# Design review: a nanobody against adenosylcobinamide kinase

This site on adenosylcobinamide kinase from Oscillospiraceae mixes aromatic and aliphatic side chains with charges, amides and hydroxyls, spread over helices and loops. A binder must cover the nonpolar surface while finding partners for the polar groups it shields from water. All structures and outcomes here are computed predictions, untested by experiment.

Target sequence: MALLCGPSGSGKSLLAETLAQRWGNDKLYVATMEPFGDEAVQRIRRHRQQRQHKGFLSVDRYTDIGALHTHGCDTVLLECMGNLLANELYAPGGAGDRADTYILQGITALYERCTHLIVVTNEVGASADEYSSETWHYIELLGRINCLLARQSDLVAEVICGVPHFLRGEALW

Starting nanobody: QVQLVESGGGLVQAGGSLRLSCAASGSLYGVIRMGWYRQAPGKQRELVAAILGKTKIKYADSVKGRFTLSRDNAKNTVYLQMNSLKPEDTAVYYCNVFIDREYWGQGTQVTVSS

Predicted complex (target, then binder):
């Protein structure tokens, strides 16, 4: 299993796709982001076409990742944990207060059904930004998920400006 | 890279109504939360209403049943319909969006006279 973290625009998505291409043949890309507005829809469409040329099968999965059908793919790329957590916390059918536990159990179940699991997540920074209480709750849960996934992962990297900084598993790159 | 512009504030009599708008420029791709906060003179900024994720809406207890939050995804715009306004609702109202960090508008003044 691999965990790639970094800010928006860090290049973590491209590196995750590259890793999936190196690790496996039958690749499933799992999108957890729901579009907001016409620009987002067009961006998703373009990215989907680009991934198809790289040999990815693409699916949308917003909650309940443990029940995801892998479609016979040996490699699963999950992008991203940040939106999956938001969906589980806030969607009517989501896990609510149990979102972190439910996601971690779901990741365990999913990993039993594929050879390679690659998880893209957002950094939980020690930013000086003043966050609202709702934002602090989300950041705490995302931080807990990221820490527990990192302990279970063979490869862990932070991505900055398209450059991976390996915390573990550089030999697996 | 997100800029937020509020409009629709002003002076209104108690019991009246106002509709605030927040237009977002830039991408809202991956938005986690969006909504409204307010700050009265000498007080801390407080939550008024927010959309959490896609569909969950949270209201402050003081505005529940009087204020309605909505959004227009095609226009990247969030609205706050404020009915049955009270003098205690007088504040600067700020639009807020959280994606990878918090983004804030400049604020719009709402003044409710008795």
């Amino acid at each position: 299993m691999a965990l790639l973290c970094g800010p928006s625009g860090s290049g973590k998505s491209l590196l995750a796709e590259t890793l999936a291409q190196r690790w496996g043949n039958d690749k499933l890309y799992v999108a957890t982001m729901e579009p907001f507005g016409d620009e987002a829809v067009q961006r998703i469409r373009r990215h989907r076409q680009q991934r198809q040329h790289k040999g990815f099968l693409s699916v949308d999965r917003y909650t309940d990742i443990g029940a995801l059908h892998t479609h016979g793919c040996d490699t699963v790329l999950l992008e991203c944990m940040g939106n999956l957590l938001a969906n589980e916390l806030y969607a009517p059918g989501g896990a609510g207060d149990r979102a972190d536990t439910y996601i971690l159990q779901g990741i365990t179940a999913l990993y039993e059904r594929c050879t390679h699991l690659i998880v893209v997540t957002n950094e939980v920074g020690a930013s000086a930004d003043e966050y609202s209480s709702e934002t602090w709750h989300y950041i705490e849960l995302l931080g807990r998920i990221n820490c527990l996934l990192a302990r279970q992962s063979d490869l862990v990297a932070e991505v900055i400006c398209g450059v991976p900084h390996f915390l573990r598993g550089e030999a697996l790159w | 890279q997100v800029q937020l512009v509020e409009s629709g504030g002003g002076l209104v009599q108690a019991g009246g109504s106002l509709r605030l708008s927040c237009a977002a420029s830039g991408s809202l791709y991956g938005v986690i939360r969006m909504g409204w906060y307010r700050q009265a003179p000498g007080k801390q900024r407080e939550l008024v209403a927010a959309i959490l994720g896609k569909t969950k809406i949270k209201y402050a207890d003081s505005v529940k049943g009087r204020f309605t939050l909505s959004r227009d995804n095609a226009k990247n715009t969030v609205y706050l319909q404020m009915n049955s306004l009270k003098p205690e609702d007088t504040a600067v109202y700020y639009c807020n969006v959280f994606i990878d960090r918090e983004y804030w508008g400049q604020g719009t003044q709402v003044t409710v006279s008795s």

Numbering runs sequentially along each chain, without an antibody scheme. Each variant is made from and compared with the template, the best design so far.

## CDR1 and CDR2 near target Glu39 and Tyr90

In G26K+L52I, binder Gly26 starts out grazing target Glu39, while binder Leu52 rests on target Tyr90. Predicted binding is greatly reduced, and the model cannot place the variant reliably. Either edit could be responsible, and neither is kept.

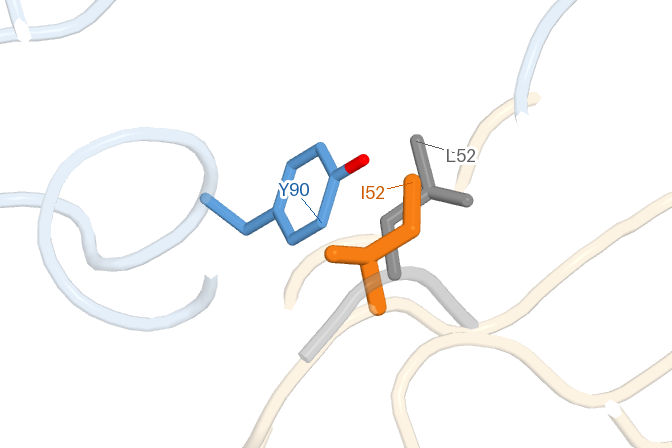
L52I overlaid on the template's pose beside target Tyr90, with the old side chain gray, the new one orange and the target blue. Here and below, any dashes link polar atoms that lie close in one sampled model; the discussion ignores those that don't recur across predictions.

G30T adds a side chain to a CDR1 glycine that brushes target Asn83. By the model, this variant is less likely to bind. The threonine meets target Met33 and binder Asp100 gains a hydrogen bond to target Ser8, so contacts do not explain the loss. The loop may need glycine's backbone freedom.

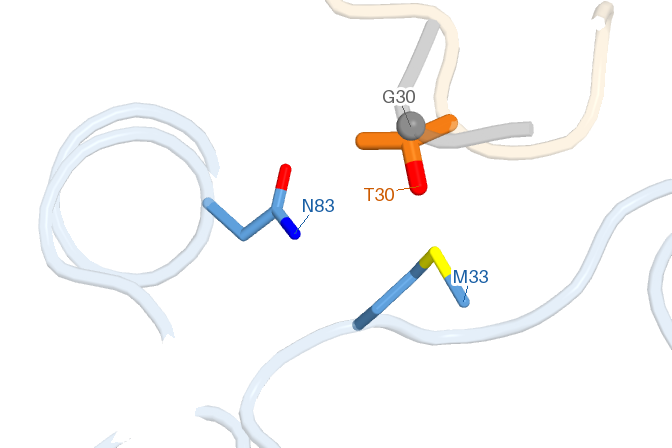
G30T with target Met33 and Asn83.

S27N changes a CDR1 serine lightly touching target Glu39 and Arg43. Predicted binding is essentially unchanged, and the template stays. The asparagine hydrogen-bonds to target Arg43, but binder Val31 leaves target Phe36 and binder Arg33 loses its bond to target Ser132. These changes may cancel.

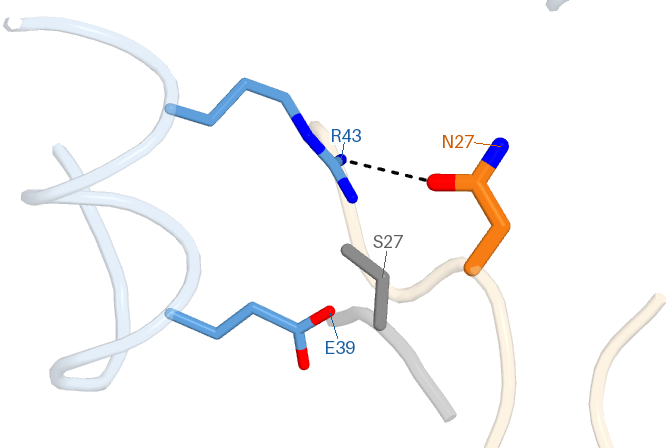
S27N with target Glu39 and Arg43.

S27R+L52I edits the same serine together with the leucine on target Tyr90. Predicted binding is reduced, with no dependable pose to inspect. Both variants carrying L52I lose ground, which casts suspicion on isoleucine's branching near the backbone, but that edit is never tested alone.

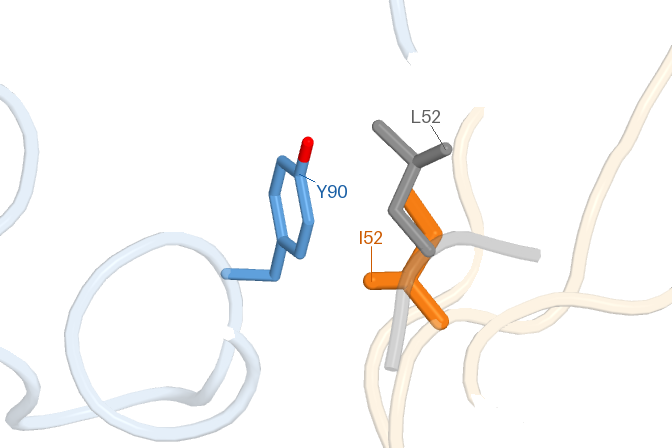
L52I with target Tyr90.

## The nonpolar patches at target Tyr138 and Met33

T55V+F98D alters a CDR2 threonine just reaching target Pro92 and a CDR3 phenylalanine lying against target Thr135 and Tyr138. The model rates the variant far less likely to bind and finds no convincing placement. Replacing a packed ring with a carboxylate is a plausible cause, although T55V may contribute.

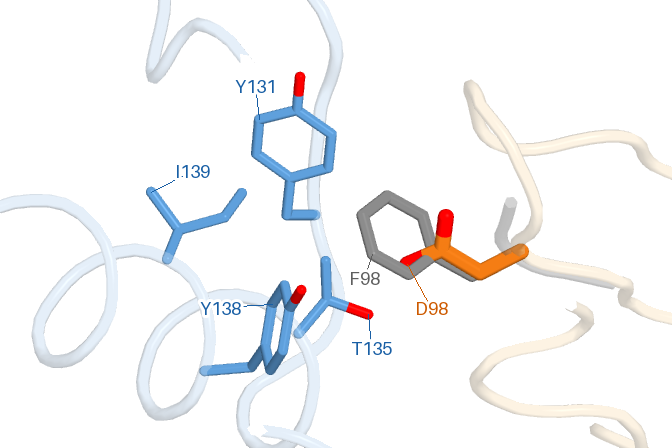
F98D overlaid on the template's pose, with target Tyr131, Thr135, Tyr138 and Ile139.

I32D replaces the CDR1 isoleucine nestled against target Ala86 and Tyr138. Predicted binding is sharply reduced, and the pose becomes uncertain. Aspartate probably gives up nonpolar packing while putting a charge where it is poorly hydrated.

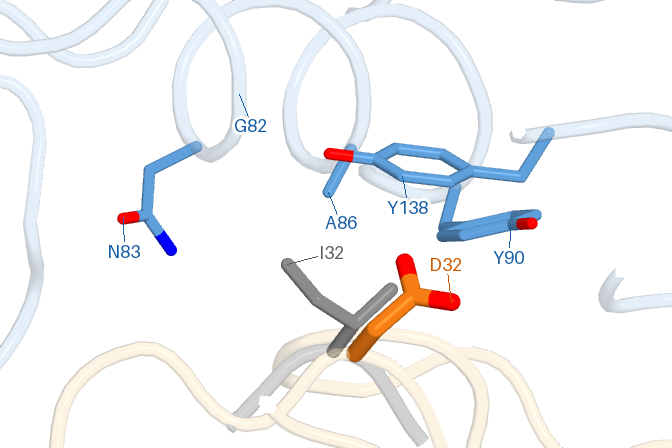
I32D overlaid on the template's pose, with target Asn83, Ala86, Tyr90 and Tyr138.

Y29S+G30R edits the CDR1 tyrosine spanning target Met33, Ala40 and Arg43, along with the glycine beside target Asn83. This variant is much less likely to bind, by the model. No reliable complex emerges, so the lost ring and the added bulk both remain possible causes.

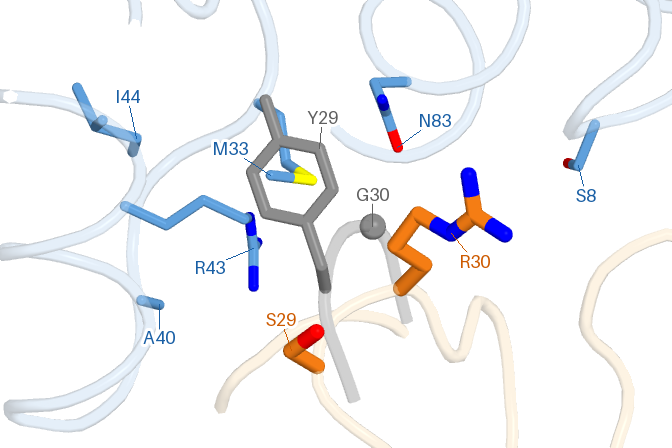
Y29S+G30R with target Met33, Ala40, Arg43 and Asn83.

## CDR2 around target Tyr90

K56R, still on the starting design, exchanges a lysine leaning on target Tyr90. Predicted binding is about unchanged, and the edit is not carried forward. Arginine keeps the packing and adds a hydrogen bond to that tyrosine's backbone, which may be worth little more than the bond to water it replaces.

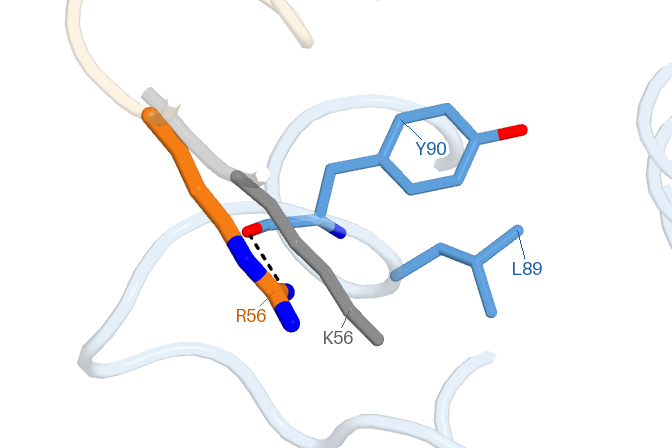
K56R with target Leu89 and Tyr90.

L52F puts a ring in place of the leucine on target Tyr90. Predicted binding is improved, and this becomes the template. The phenylalanine touches both target Tyr90 and Glu134, and binder framework residue Tyr37 now also packs against that glutamate. A broad, flat side chain probably fills this space better.

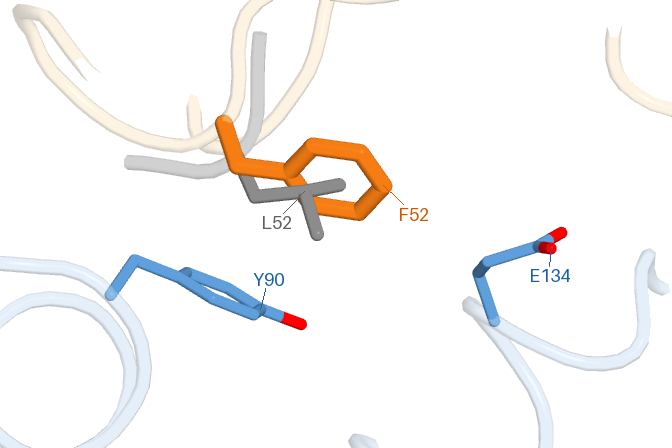
L52F with target Tyr90 and Glu134.

V31L+G53R changes a CDR1 valine resting on target Phe36 and a CDR2 glycine skimming target Phe36 and Tyr90. The model finds the variant more likely to bind, and both edits enter the template. The leucine keeps the valine's contact, while the arginine hydrogen-bonds to target Asn83 and Asn87 and lies along target Ala86 and Tyr90. Arginine's long stem and polar tip seem suited to this helix, though this variant cannot apportion credit.

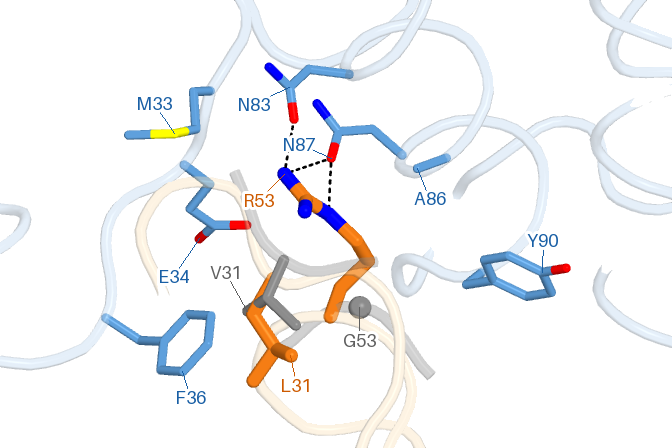
V31L+G53R with target Phe36, Asn83, Ala86, Asn87 and Tyr90.

## The helix start at target Ser132 to Thr135

E102K reverses the charge of a CDR3 glutamate that lies against target Tyr131 and Thr135 and hydrogen-bonds to target Ser132 and Thr135, including the serine's backbone. Predicted binding is greatly reduced, leaving no trustworthy pose. Lysine cannot accept hydrogen bonds from these hydroxyls or the backbone amide, which likely dismantles the network.

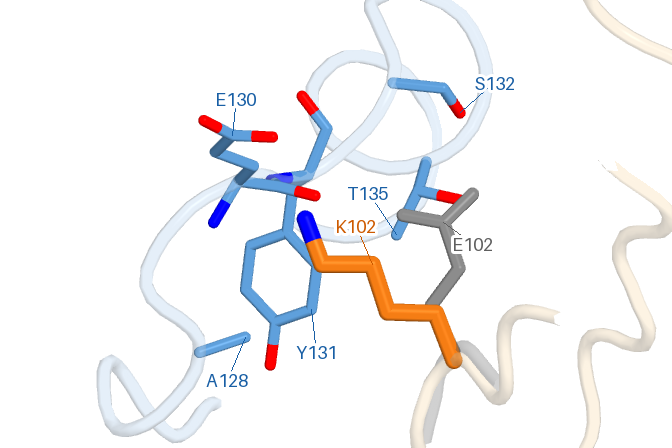
E102K overlaid on the template's pose, with target Tyr131, Ser132 and Thr135.

R33I replaces a CDR1 arginine that also hydrogen-bonds to target Ser132 and Thr135. Predicted binding is improved, and the edit joins the template. Isoleucine packs against target Glu134 and Thr135. Binder Lys58 gains packing and a salt bridge with that glutamate, and binder Tyr37 shifts its hydrogen bond from the glutamate's side chain to its backbone. Compact packing may be worth more here than bonds to groups that binder Glu102 already engages.

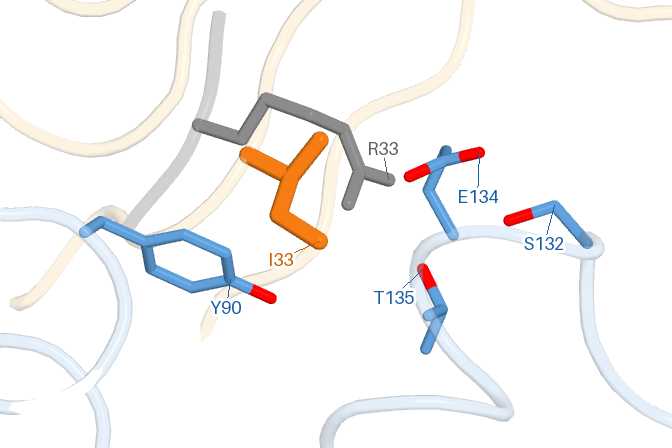
R33I with target Tyr90, Ser132, Glu134 and Thr135.

## Contacts near target Ser8, Pro92, Arg43 and Asn83

T55G+D100E edits the threonine grazing target Pro92 and a CDR3 aspartate resting on target Ser8. By the model, the variant is less likely to bind. The glutamate adds hydrogen bonds to target Ser8 and Asn122, and binder Lys54 trades target Phe36 for target Ala91. Binder Arg53 and Lys56 both lose their packing on target Tyr90, which may outweigh the gains.

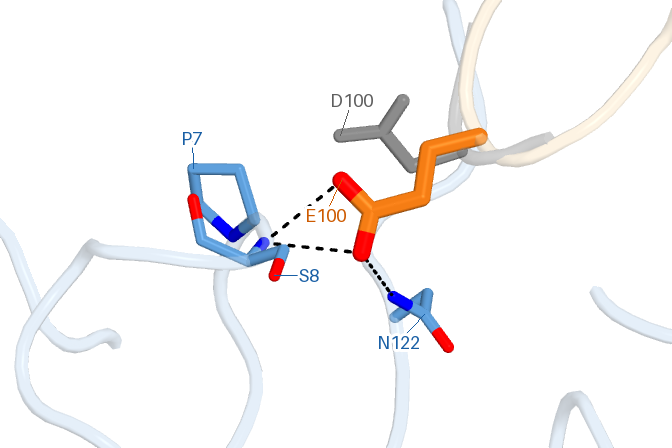
D100E with target Pro7, Ser8 and Asn122.

T55G alone removes the same side chain near target Pro92. Predicted binding is again reduced. Glycine makes no lasting contact, binder Lys54 meets target Ala91, and binder Arg53 slips off target Tyr90. The threonine probably helps shape CDR2, and its removal could account for the preceding loss without D100E.

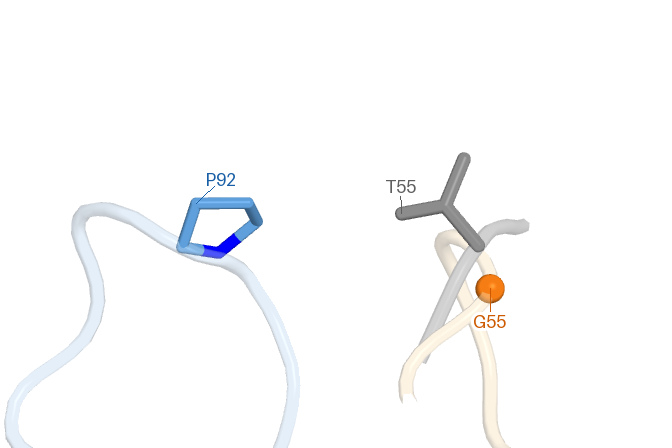
T55G with target Pro92.

S27Y replaces a serine that, in this template, hydrogen-bonds to target Glu39. The model makes this variant less likely to bind. Tyrosine packs against and bonds to target Arg43, but binder Ile33 loses target Glu134 and binder Arg53 loses its bond to target Asn83. As with S27N, engaging target Arg43 appears to cost contacts elsewhere.

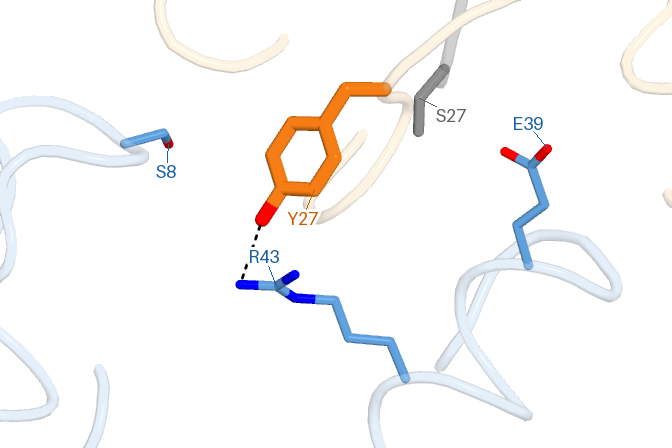
S27Y with target Ser8, Glu39 and Arg43.

R53G takes out the arginine that bonds to target Asn83 and Asn87 and covers target Ala86 and Tyr90. Predicted binding is reduced. Glycine only brushes target Tyr90, binder Ile32 loses that ring, and binder Ile33 loses target Glu134. Because V31L remains, this isolates a contribution from the arginine, which may also help seat CDR1.

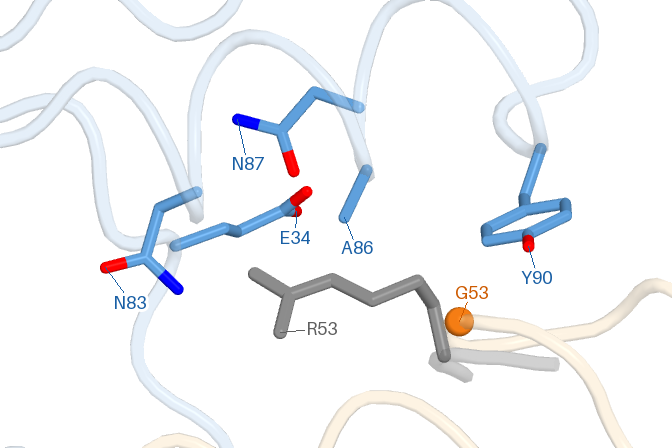
R53G with target Asn83, Ala86, Asn87 and Tyr90.

## The whole interface

The best design carries V31L+R33I+L52F+G53R. Its predicted binding is greatly improved over the start, although confidence in the modelled interface is only moderate.

Final nanobody: QVQLVESGGGLVQAGGSLRLSCAASGSLYGLIIMGWYRQAPGKQRELVAAIFRKTKIKYADSVKGRFTLSRDNAKNTVYLQMNSLKPEDTAVYYCNVFIDREYWGQGTQVTVSS

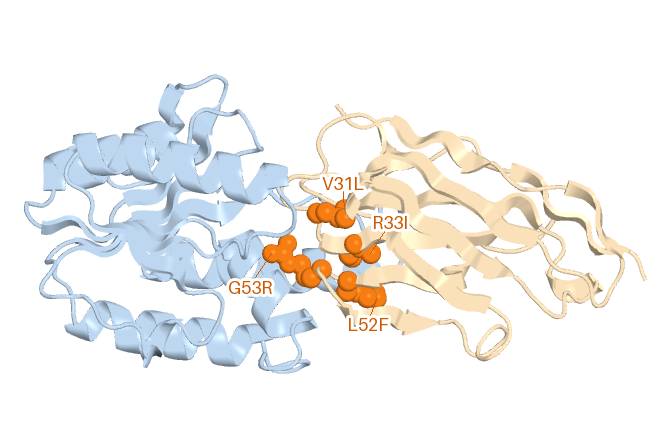
The final complex, with the target pale blue, the binder pale orange and the side chains that differ from the start as orange spheres.

The predictions favor a nonpolar core: binder Ile32 against target Ala86, Tyr90 and Tyr138, binder Ile33 against target Glu134 and Thr135, and a ring at binder position 52 spanning target Tyr90 and Glu134. They also favor two polar anchors, binder Arg53 donating hydrogen bonds to target Asn83 and Asn87, and binder Glu102 accepting them from target Ser132 and Thr135. Binder Tyr29 and Phe98 look worth keeping aromatic, though the evidence comes from paired edits, and the value of V31L is unresolved.

In the binder, the predictions argue against an acid at position 32, a positive charge at 102, glycine at 53 or 55, a bulky residue at 27, and enlarging Gly30. Extra hydrogen bonds at the rim bring no predicted gain in these variants, so a new contact is best weighed against what it displaces around target Tyr90 and Glu134.